Designing an antibody Fv against a Dillenia turbinata S-protein homolog

This site asks a binder to handle two kinds of chemistry at once: strands mixing acidic and basic side chains, and a greasy, proline-rich tail. The target is an S-protein homolog from Dillenia turbinata. Every structure and binding verdict here comes from computation, not experiment.

Target: METTLCAMAIVLVFANLGGKAMGDQIQVRIQNQLGEAMNIKIHCQTREKDLGSKVIAKGEEIEWRTISTKQGLPYYCDVEWNEGNGFRFKAFSSSKGGRCQSECFWGIREGGPLLLNQHKGTWDLMPFNPLPV

Starting Fv: VH: EVQLQESGPSLVKPSQTLSLTCSVTGDSDIDDAWSWIRKFPGNKLEYMGYIFPDGRAYYHPSLKSRISITRDTSKNQHYLQLSSVTTEDTATYYCANLDEGYWGEGTLVTVSA VL: DIVLTQSPATLSVTPGDSVSLSCRASQSVDGALHWYQQKSHESPRLLIKYANQLHSGIPSRFSGSGSGTDFTLSINSVETEDFGMYFCQQSLSRTSTFGGGTKLEIK

In silico complex, binder last:
Amino acid sequence: METTLCAMAIVLVFANLGGKAMGDQIQVRIQNQLGEAMNIKIHCQTREKDLGSKVIAKGEEIEWRTISTKQGLPYYCDVEWNEGNGFRFKAFSSSKGGRCQSECFWGIREGGPLLLNQHKGTWDLMPFNPLPV
Amino acid sequence: EVQLQESGPSLVKPSQTLSLTCSVTGDSDIDDAWSWIRKFPGNKLEYMGYIFPDGRAYYHPSLKSRISITRDTSKNQHYLQLSSVTTEDTATYYCANLDEGYWGEGTLVTVSA
Amino acid sequence: DIVLTQSPATLSVTPGDSVSLSCRASQSVDGALHWYQQKSHESPRLLIKYANQLHSGIPSRFSGSGSGTDFTLSINSVETEDFGMYFCQQSLSRTSTFGGGTKLEIK
């Protein structure tokens, strides 16, 4: 009994410290969910990091891991498909990340970017700005 | 908390250039589009255009020949210039971040001889 | 441009009434339709974003519905502070547009 209580206390302390120190990252996924089978050109970046431009076919996705704490910089993504269609959206921000749980999973559709609400199982339209051309 | 403040002259003569400044404070994390909107007498709102942090701007087609939206990232300021104004440009001018719902207080600009 | 037609132009009500304001788009804006309140001598105040998402700090008596071309702002039990102008705005296109507004006034 005494040994068990000590072990439980040690585990609780380590879990709290380990969870805080080890759990400060989150995965971001962005999937091409266009209704028509068109490619998306996507370019995500922060002020300090540039993930490069990529082309993803319908149903394909890009993904990366990022720091989820306040020290993490927000990621902005430009997406475009065919001439004259496209938008910019904020794919990650620690100050705005109330809806992500274990990951931020995005679907790109013609009407804008949708974020999977993991608690409700729904796709929620999120803020975006059409690209100026 | 993010705050936006428009500044510039309240009276401009016809044919001159209207120049306004939007000063943003408390915004170190918002790096998206910043807009200019004006409200005419009679409560009609017109979206004038926007600028991205990378300097790309879009302008309403009816204003495209007369409008310029620029930024100075070191000052955290955005600028509106509207050339060749007429009395029909009399309006209250707002800068805004529409995604977050932040609006400046607005500044009335009267175009009159 | 996508034209947003708001109706009615003026709505006269007594505090405590429930009301609905209409915004109709000339073509589909999907879910990119937003609602603002503007009182005299104030800046527009965002109420509802993306058709039905209540903005932070806005009382729950406000709600939004609709998609595509037909959108509604509902105010359940109007309070005296709610009188003023209401505008819809679409952000689907590069050239964002506003509706002509509905004036909510005391009867």
């Amino acid at each position: 009994m005494e040994t068990t209580l000590c072990a439980m206390a040690i585990v609780l302390v380590f879990a709290n410290l380990g969870g805080k120190a080890m759990g400060d990252q989150i995965q971001v996924r962005i999937q091409n969910q266009l209704g028509e089978a068109m490619n998306i050109k996507i370019h995500c970046q922060t002020r300090e990091k540039d993930l490069g431009s990529k082309v993803i076919a319908k149903g394909e996705e890009i993904e990366w891991r990022t720091i989820s704490t306040k020290q993490g910089l927000p990621y902005y993504c430009d997406v475009e498909w065919n001439e004259g269609n496209g938008f910019r959206f904020k794919a990650f921000s620690s100050s705005k990340g109330g809806r992500c749980q274990s990951e931020c999973f995005w679907g790109i559709r013609e009407g804008g970017p949708l974020l999977l609400n993991q608690h409700k199982g729904t796709w929620d339209l999120m803020p975006f700005n059409p690209l100026p051309v | 908390e993010v705050q936006l403040q428009e500044s510039g002259p309240s009276l401009v003569k016809p044919s001159q250039t209207l120049s306004l400044t939007c000063s943003v404070t408390g915004d170190s994390d918002i790096d998206d589009a910043w807009s200019w909107i004006r409200k005419f007498p009679g409560n009609k709102l017109e979206y004038m255009g926007y600028i991205f942090p990378d300097g790309r701007a879009y302008y309403h087609p009816s204003l495209k020949s007369r409008i310029s939206i620029t930024r100075d990232t070191s000052k955290n300021q955005h600028y509106l210039q509207l050339s060749s104004v007429t009395t029909e440009d009399t309006a209250t001018y707002y800068c805004a971040n529409l995604d977050e719902g932040y609006w400046g207080e607005g500044t009335l600009v009267t175009v009159s001889a | 441009d996508i034209v947003l037609t708001q109706s009615p132009a003026t709505l006269s009500v007594t505090p405590g009434d429930s009301v609905s304001l209409s915004c109709r788009a000339s073509q589909s804006v999907d879910g990119a339709l937003h609602w603002y309140q503007q009182k005299s001598h104030e800046s527009p105040r965002l109420l509802i974003k993306y058709a039905n998402q209540l903005h932070s700090g806005i009382p729950s008596r406000f709600s939004g519905s609709g998609s595509g071309t037909d959108f509604t702002l509902s105010i359940n039990s109007v309070e005296t502070e709610d009188f003023g102008m209401y505008f819809c705005q679409q952000s689907l296109s590069r050239t964002s547009t506003f509706g002509g507004g509905t004036k909510l006034e005391i009867k």

H: and L: mark the binder's heavy and light chains, and unprefixed residues are the target's. Numbering is sequential along each chain. Each variant is built on, and compared with, the best design so far.

1. The first swap is H:phenylalanine 52 to tyrosine, in CDR-H2, where the ring rests against Arg88, Asn129, Leu131 and Pro132. The model expects binding to fall sharply, and finds no convincing pose. The added hydroxyl may not fit this snug spot.

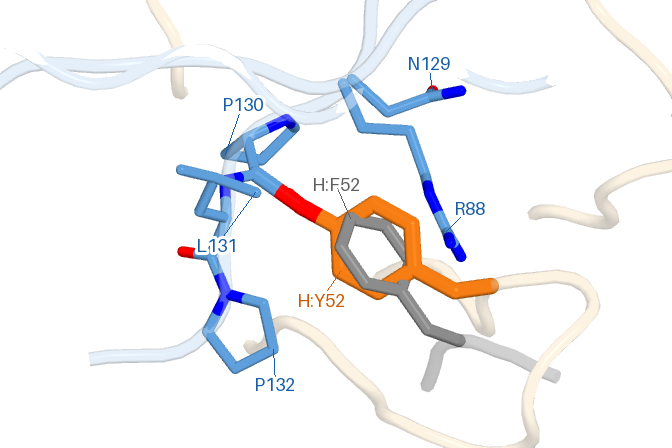
H:Phe52 to tyrosine near Arg88, Asn129, Leu131 and Pro132, with the old side chain gray, the new one orange and target residues blue. Dashes in these pictures mark polar contacts in a single prediction; some don't hold up in repeat predictions, and the text doesn't count them.

2. Next, H:phenylalanine 52 to isoleucine comes with H:aspartate 32 to tyrosine, in CDR-H1, where the aspartate only grazes Tyr76. The pair makes for a far worse predicted binder, with no reliable placement. Losing the flat ring is a plausible cause, though the new tyrosine could also be responsible.

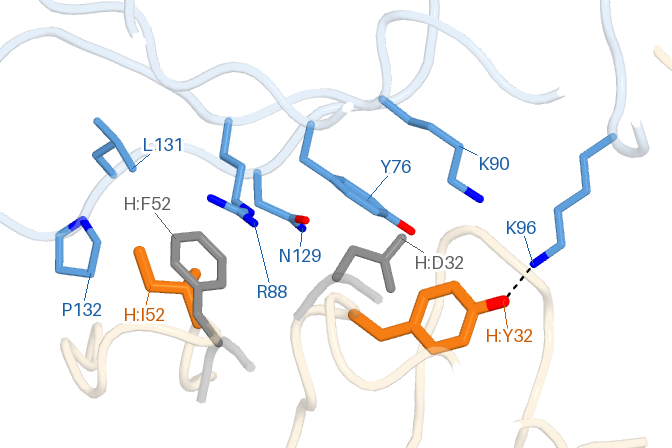
H:Phe52 to isoleucine and H:Asp32 to tyrosine, with Tyr76, Arg88, Asn129 and Leu131.

3. H:leucine 98 to glutamine alters a CDR-H3 residue with no stable target contact. For predicted binding, the swap is beneficial, and it carries forward. The glutamine makes no lasting contact here either, so the contacts don't explain the gain.

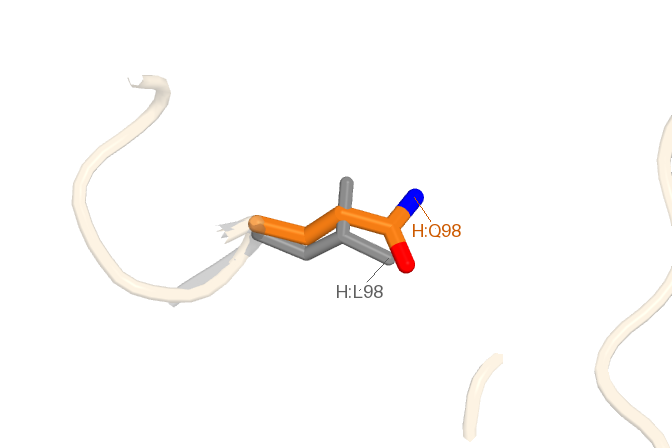
H:Leu98 to glutamine, with no target residue close enough to draw.

4. This variant combines H:aspartate 31 to tryptophan, L:serine 91 to isoleucine and L:leucine 92 to threonine. The aspartate lies against Tyr76, the serine brushes Phe128 and Pro130, and the leucine sits on Gly111. Expected binding drops steeply, and no trustworthy pose emerges. Extra bulk at H:31 or L:91 may crowd the interface.

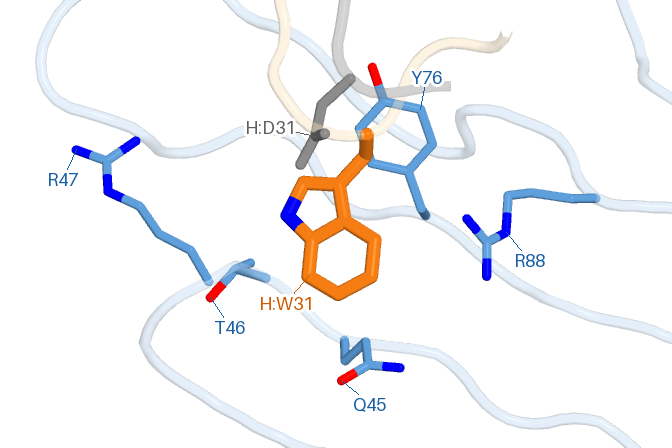
H:Asp31 to tryptophan, with Arg47, Tyr76 and Arg88.

5. H:aspartate 29 to phenylalanine joins L:arginine 94 to methionine. The aspartate forms a salt bridge with Lys90, while the arginine hydrogen-bonds to the Gly84 and Leu131 backbones and touches Pro132 and Val133. The modelled binder is much worse and cannot be placed with confidence. Neither greasy replacement can supply those polar links, which may be why.

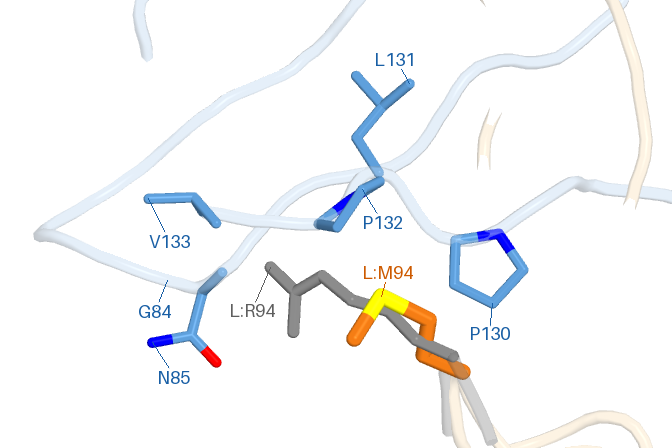
L:Arg94 to methionine, with Gly84, Leu131, Pro132 and Val133.

6. L:serine 91 to phenylalanine and L:leucine 92 to arginine change the CDR-L3 residues skimming Phe128 and Pro130 and resting on Gly111, respectively. The pair is strongly detrimental to predicted binding. Both newcomers only graze the target. New polar contacts appear elsewhere, but H:Asp99 loses Asn129, L:Asp30 loses Gly111 and L:Ala32 loses Phe128, suggesting that the larger side chains shift the Fv.

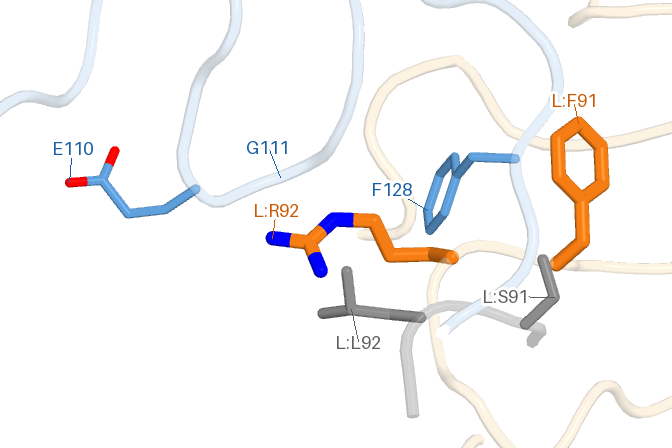
L:Ser91 to phenylalanine and L:Leu92 to arginine, with Glu110, Gly111 and Phe128.

7. H:aspartate 54 to glutamate accompanies H:aspartate 99 to isoleucine. The former aspartate hardly reaches Arg88, and the latter touches Pro127 and hydrogen-bonds to Asn129. The model expects binding to rise, so both swaps stay. H:Glu54 forms a salt bridge with Arg88, H:Ile99 lies along Pro127, Phe128 and Asn129, and H:Arg56 gains a hydrogen bond to the Pro132 backbone. Longer reach and a better hydrophobic match are both plausible, but cannot be separated.

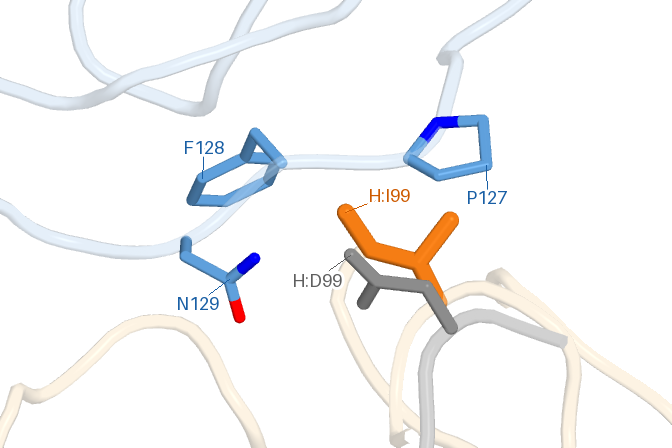
H:Asp99 to isoleucine, with Pro127, Phe128 and Asn129.

8. H:tyrosine 50 to glutamate is paired with H:arginine 56 to methionine. Both old residues lean on Pro132. The tyrosine hydrogen-bonds to the Pro130 backbone, while the arginine bonds to the Pro132 backbone and pairs with Asp78, close to the like-charged Arg88. The result is a far worse predicted binder with no dependable pose. Burying an acid against prolines could be costly, as could losing the arginine's links.

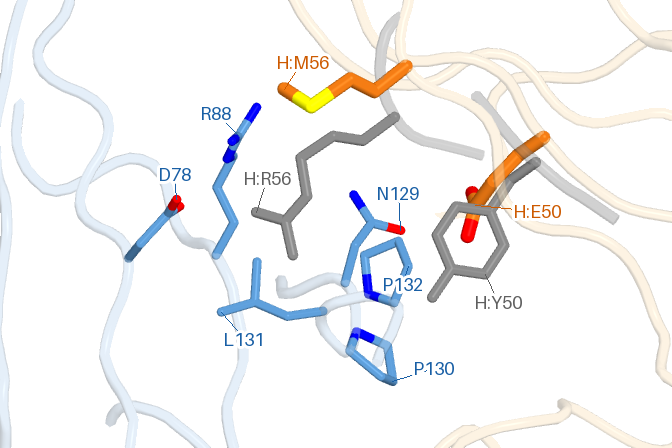
H:Tyr50 to glutamate and H:Arg56 to methionine, overlaid on the earlier pose, with Asp78, Arg88, Pro130 and Pro132.

9. H:proline 53 to tyrosine replaces a residue in glancing contact with Arg88. For computed binding, the swap is about neutral and is not kept. The tyrosine contacts and hydrogen-bonds to Arg47, but H:Arg56 and L:Asp30 lose their bonds to the target's backbone, so gains and losses may cancel.

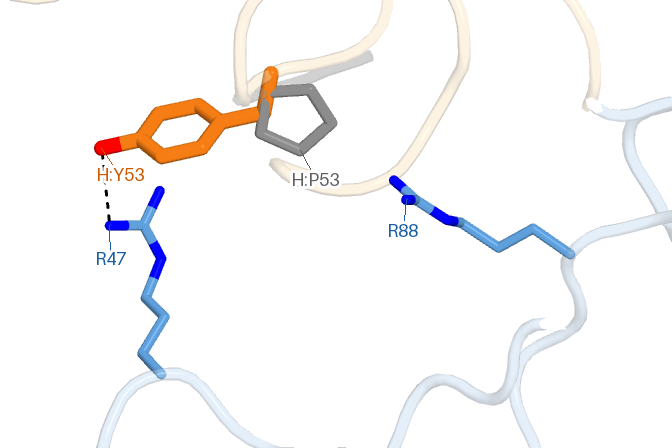
H:Pro53 to tyrosine, with Arg47 and Arg88.

10. Here the swaps are H:tyrosine 50 to leucine, H:tyrosine 58 to isoleucine and L:aspartate 30 to asparagine. Both rings touch Pro132, H:Tyr50 bonds to the Pro130 backbone, and the aspartate touches Gly111 and bonds to its backbone. Expected binding falls. Both aliphatic replacements settle on Pro130, the asparagine touches Gly111 without the bond, and H:Phe52 loses Arg88, Asn129 and Leu131. The tyrosines may help hold the tail against that phenylalanine.

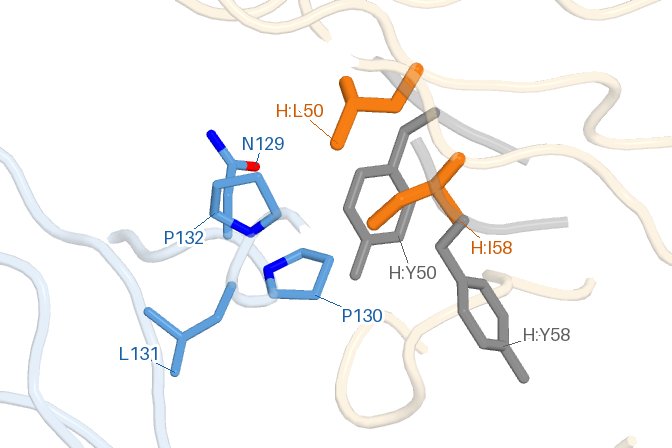
H:Tyr50 to leucine and H:Tyr58 to isoleucine, with Asn129, Pro130, Leu131 and Pro132.

11. L:aspartate 30 to isoleucine alters that same CDR-L1 contact with Gly111. It makes for an essentially unchanged predicted binder and is set aside. The isoleucine still touches Gly111, so the lost hydrogen bond seems dispensable.

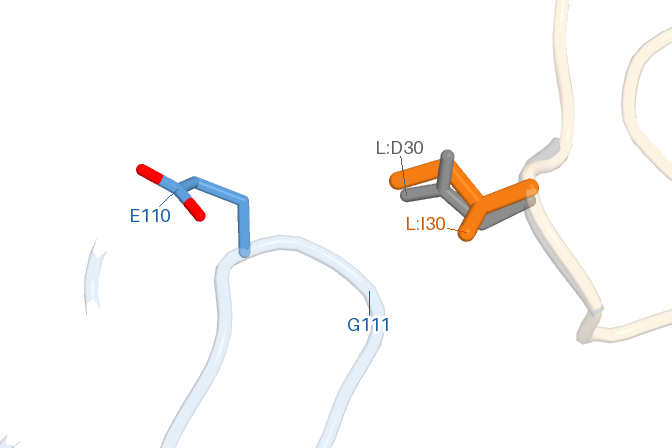
L:Asp30 to isoleucine, with Glu110 and Gly111.

12. L:aspartate 30 to leucine comes with H:aspartate 31 to proline, the latter replacing a residue now salt-bridged to Arg47. Together they are detrimental to modelled binding. The leucine touches Gly111, the proline meets Tyr76, and L:Ala32 loses Phe128. Since L:30 tolerates isoleucine, suspicion leans toward the proline, which removes a charge and constrains the loop.

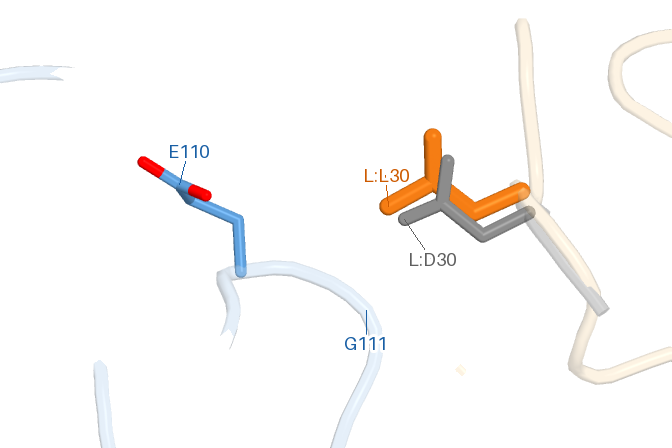
L:Asp30 to leucine, with Glu110 and Gly111.

13. H:arginine 56 to glutamine changes the residue linked to Asp78 and Pro132. The model expects binding to roughly hold, and the arginine stays. Glutamine keeps only the packing against Pro132. Relieving repulsion from Arg88 may offset the lost bonds, which points toward H:Glu50 as the likelier problem in variant 8.

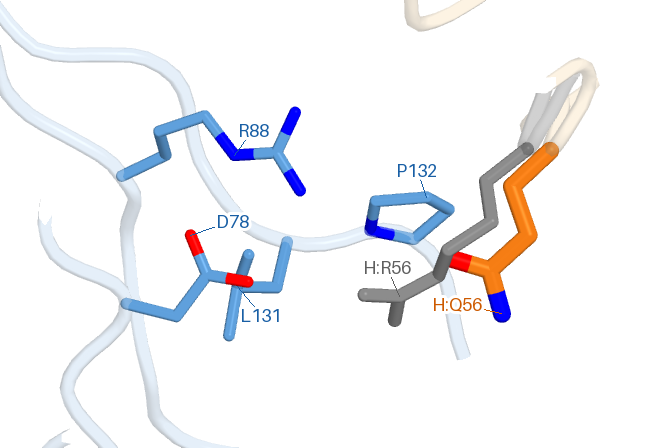
H:Arg56 to glutamine, with Asp78, Arg88 and Pro132.

14. H:isoleucine 30 to threonine and L:serine 96 to leucine, both at positions without steady target contact, join L:aspartate 30 to isoleucine at Gly111. The combination makes for a better predicted binder and is kept. L:Ile30 covers Glu110 and Gly111, L:Leu96 brushes Pro130, H:Thr30 stays clear, and H:Tyr50 loses its hold on Pro130 and Pro132. L:Ile30 alone was neutral, so the other swaps probably contribute, though the contacts don't show how.

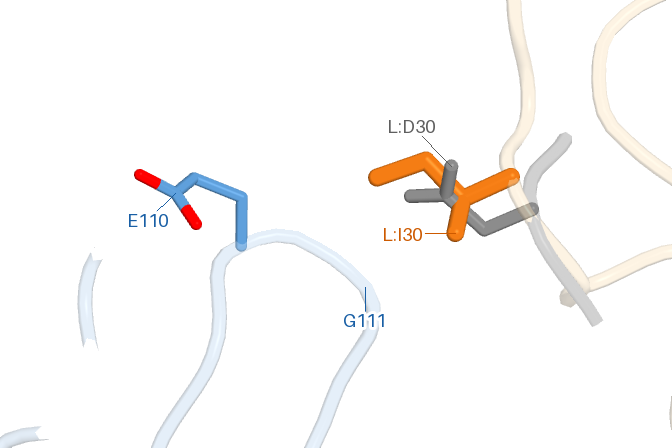
L:Asp30 to isoleucine, with Glu110 and Gly111.

Variant 14 is the best overall, with a confidently modelled interface and far better predicted binding than the start. It carries H:Thr30, H:Glu54, H:Gln98, H:Ile99, L:Ile30 and L:Leu96.

Final Fv: VH: EVQLQESGPSLVKPSQTLSLTCSVTGDSDTDDAWSWIRKFPGNKLEYMGYIFPEGRAYYHPSLKSRISITRDTSKNQHYLQLSSVTTEDTATYYCANQIEGYWGEGTLVTVSA VL: DIVLTQSPATLSVTPGDSVSLSCRASQSVIGALHWYQQKSHESPRLLIKYANQLHSGIPSRFSGSGSGTDFTLSINSVETEDFGMYFCQQSLSRTLTFGGGTKLEIK

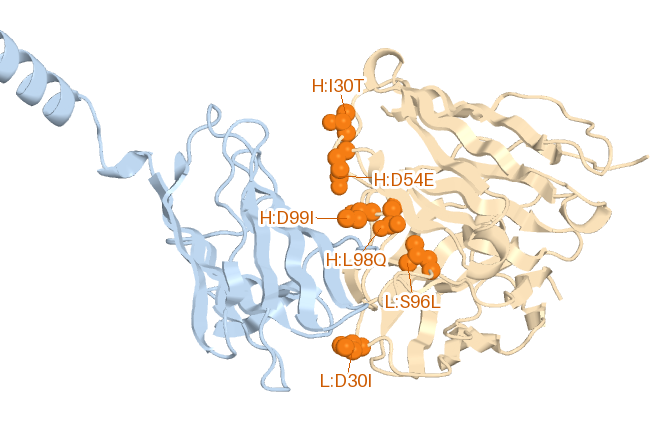
The final complex, with the target pale blue, the binder pale orange and changed side chains as orange spheres.

So what does this target want? Along the tail, the predictions favor aromatic and hydrophobic cover: H:Phe52 against Leu131 and Pro132, H:Tyr58 on Pro132, and H:Ile99 and L:Tyr50 at Pro127 and Phe128. Polar partners complement this, with H:Asp32 and H:Gln98 bonding to Asn129 in the final model, and L:Tyr50 and L:Gln53 to the target's backbone.

On the strands, they favor acids facing the bases, H:Glu54 at Arg88 and H:Asp29 at Lys90, with H:Asp31 against Tyr76. H:53, H:56 and L:30 each tolerate a substitution.

The clearest thing to avoid is changing H:Phe52, even to tyrosine. With less certainty, because the swaps came in groups, the predictions also disfavor replacing the CDR-H2 tyrosines, adding bulk at L:91, and trading the CDR-H1 acids or L:Arg94 for nonpolar residues.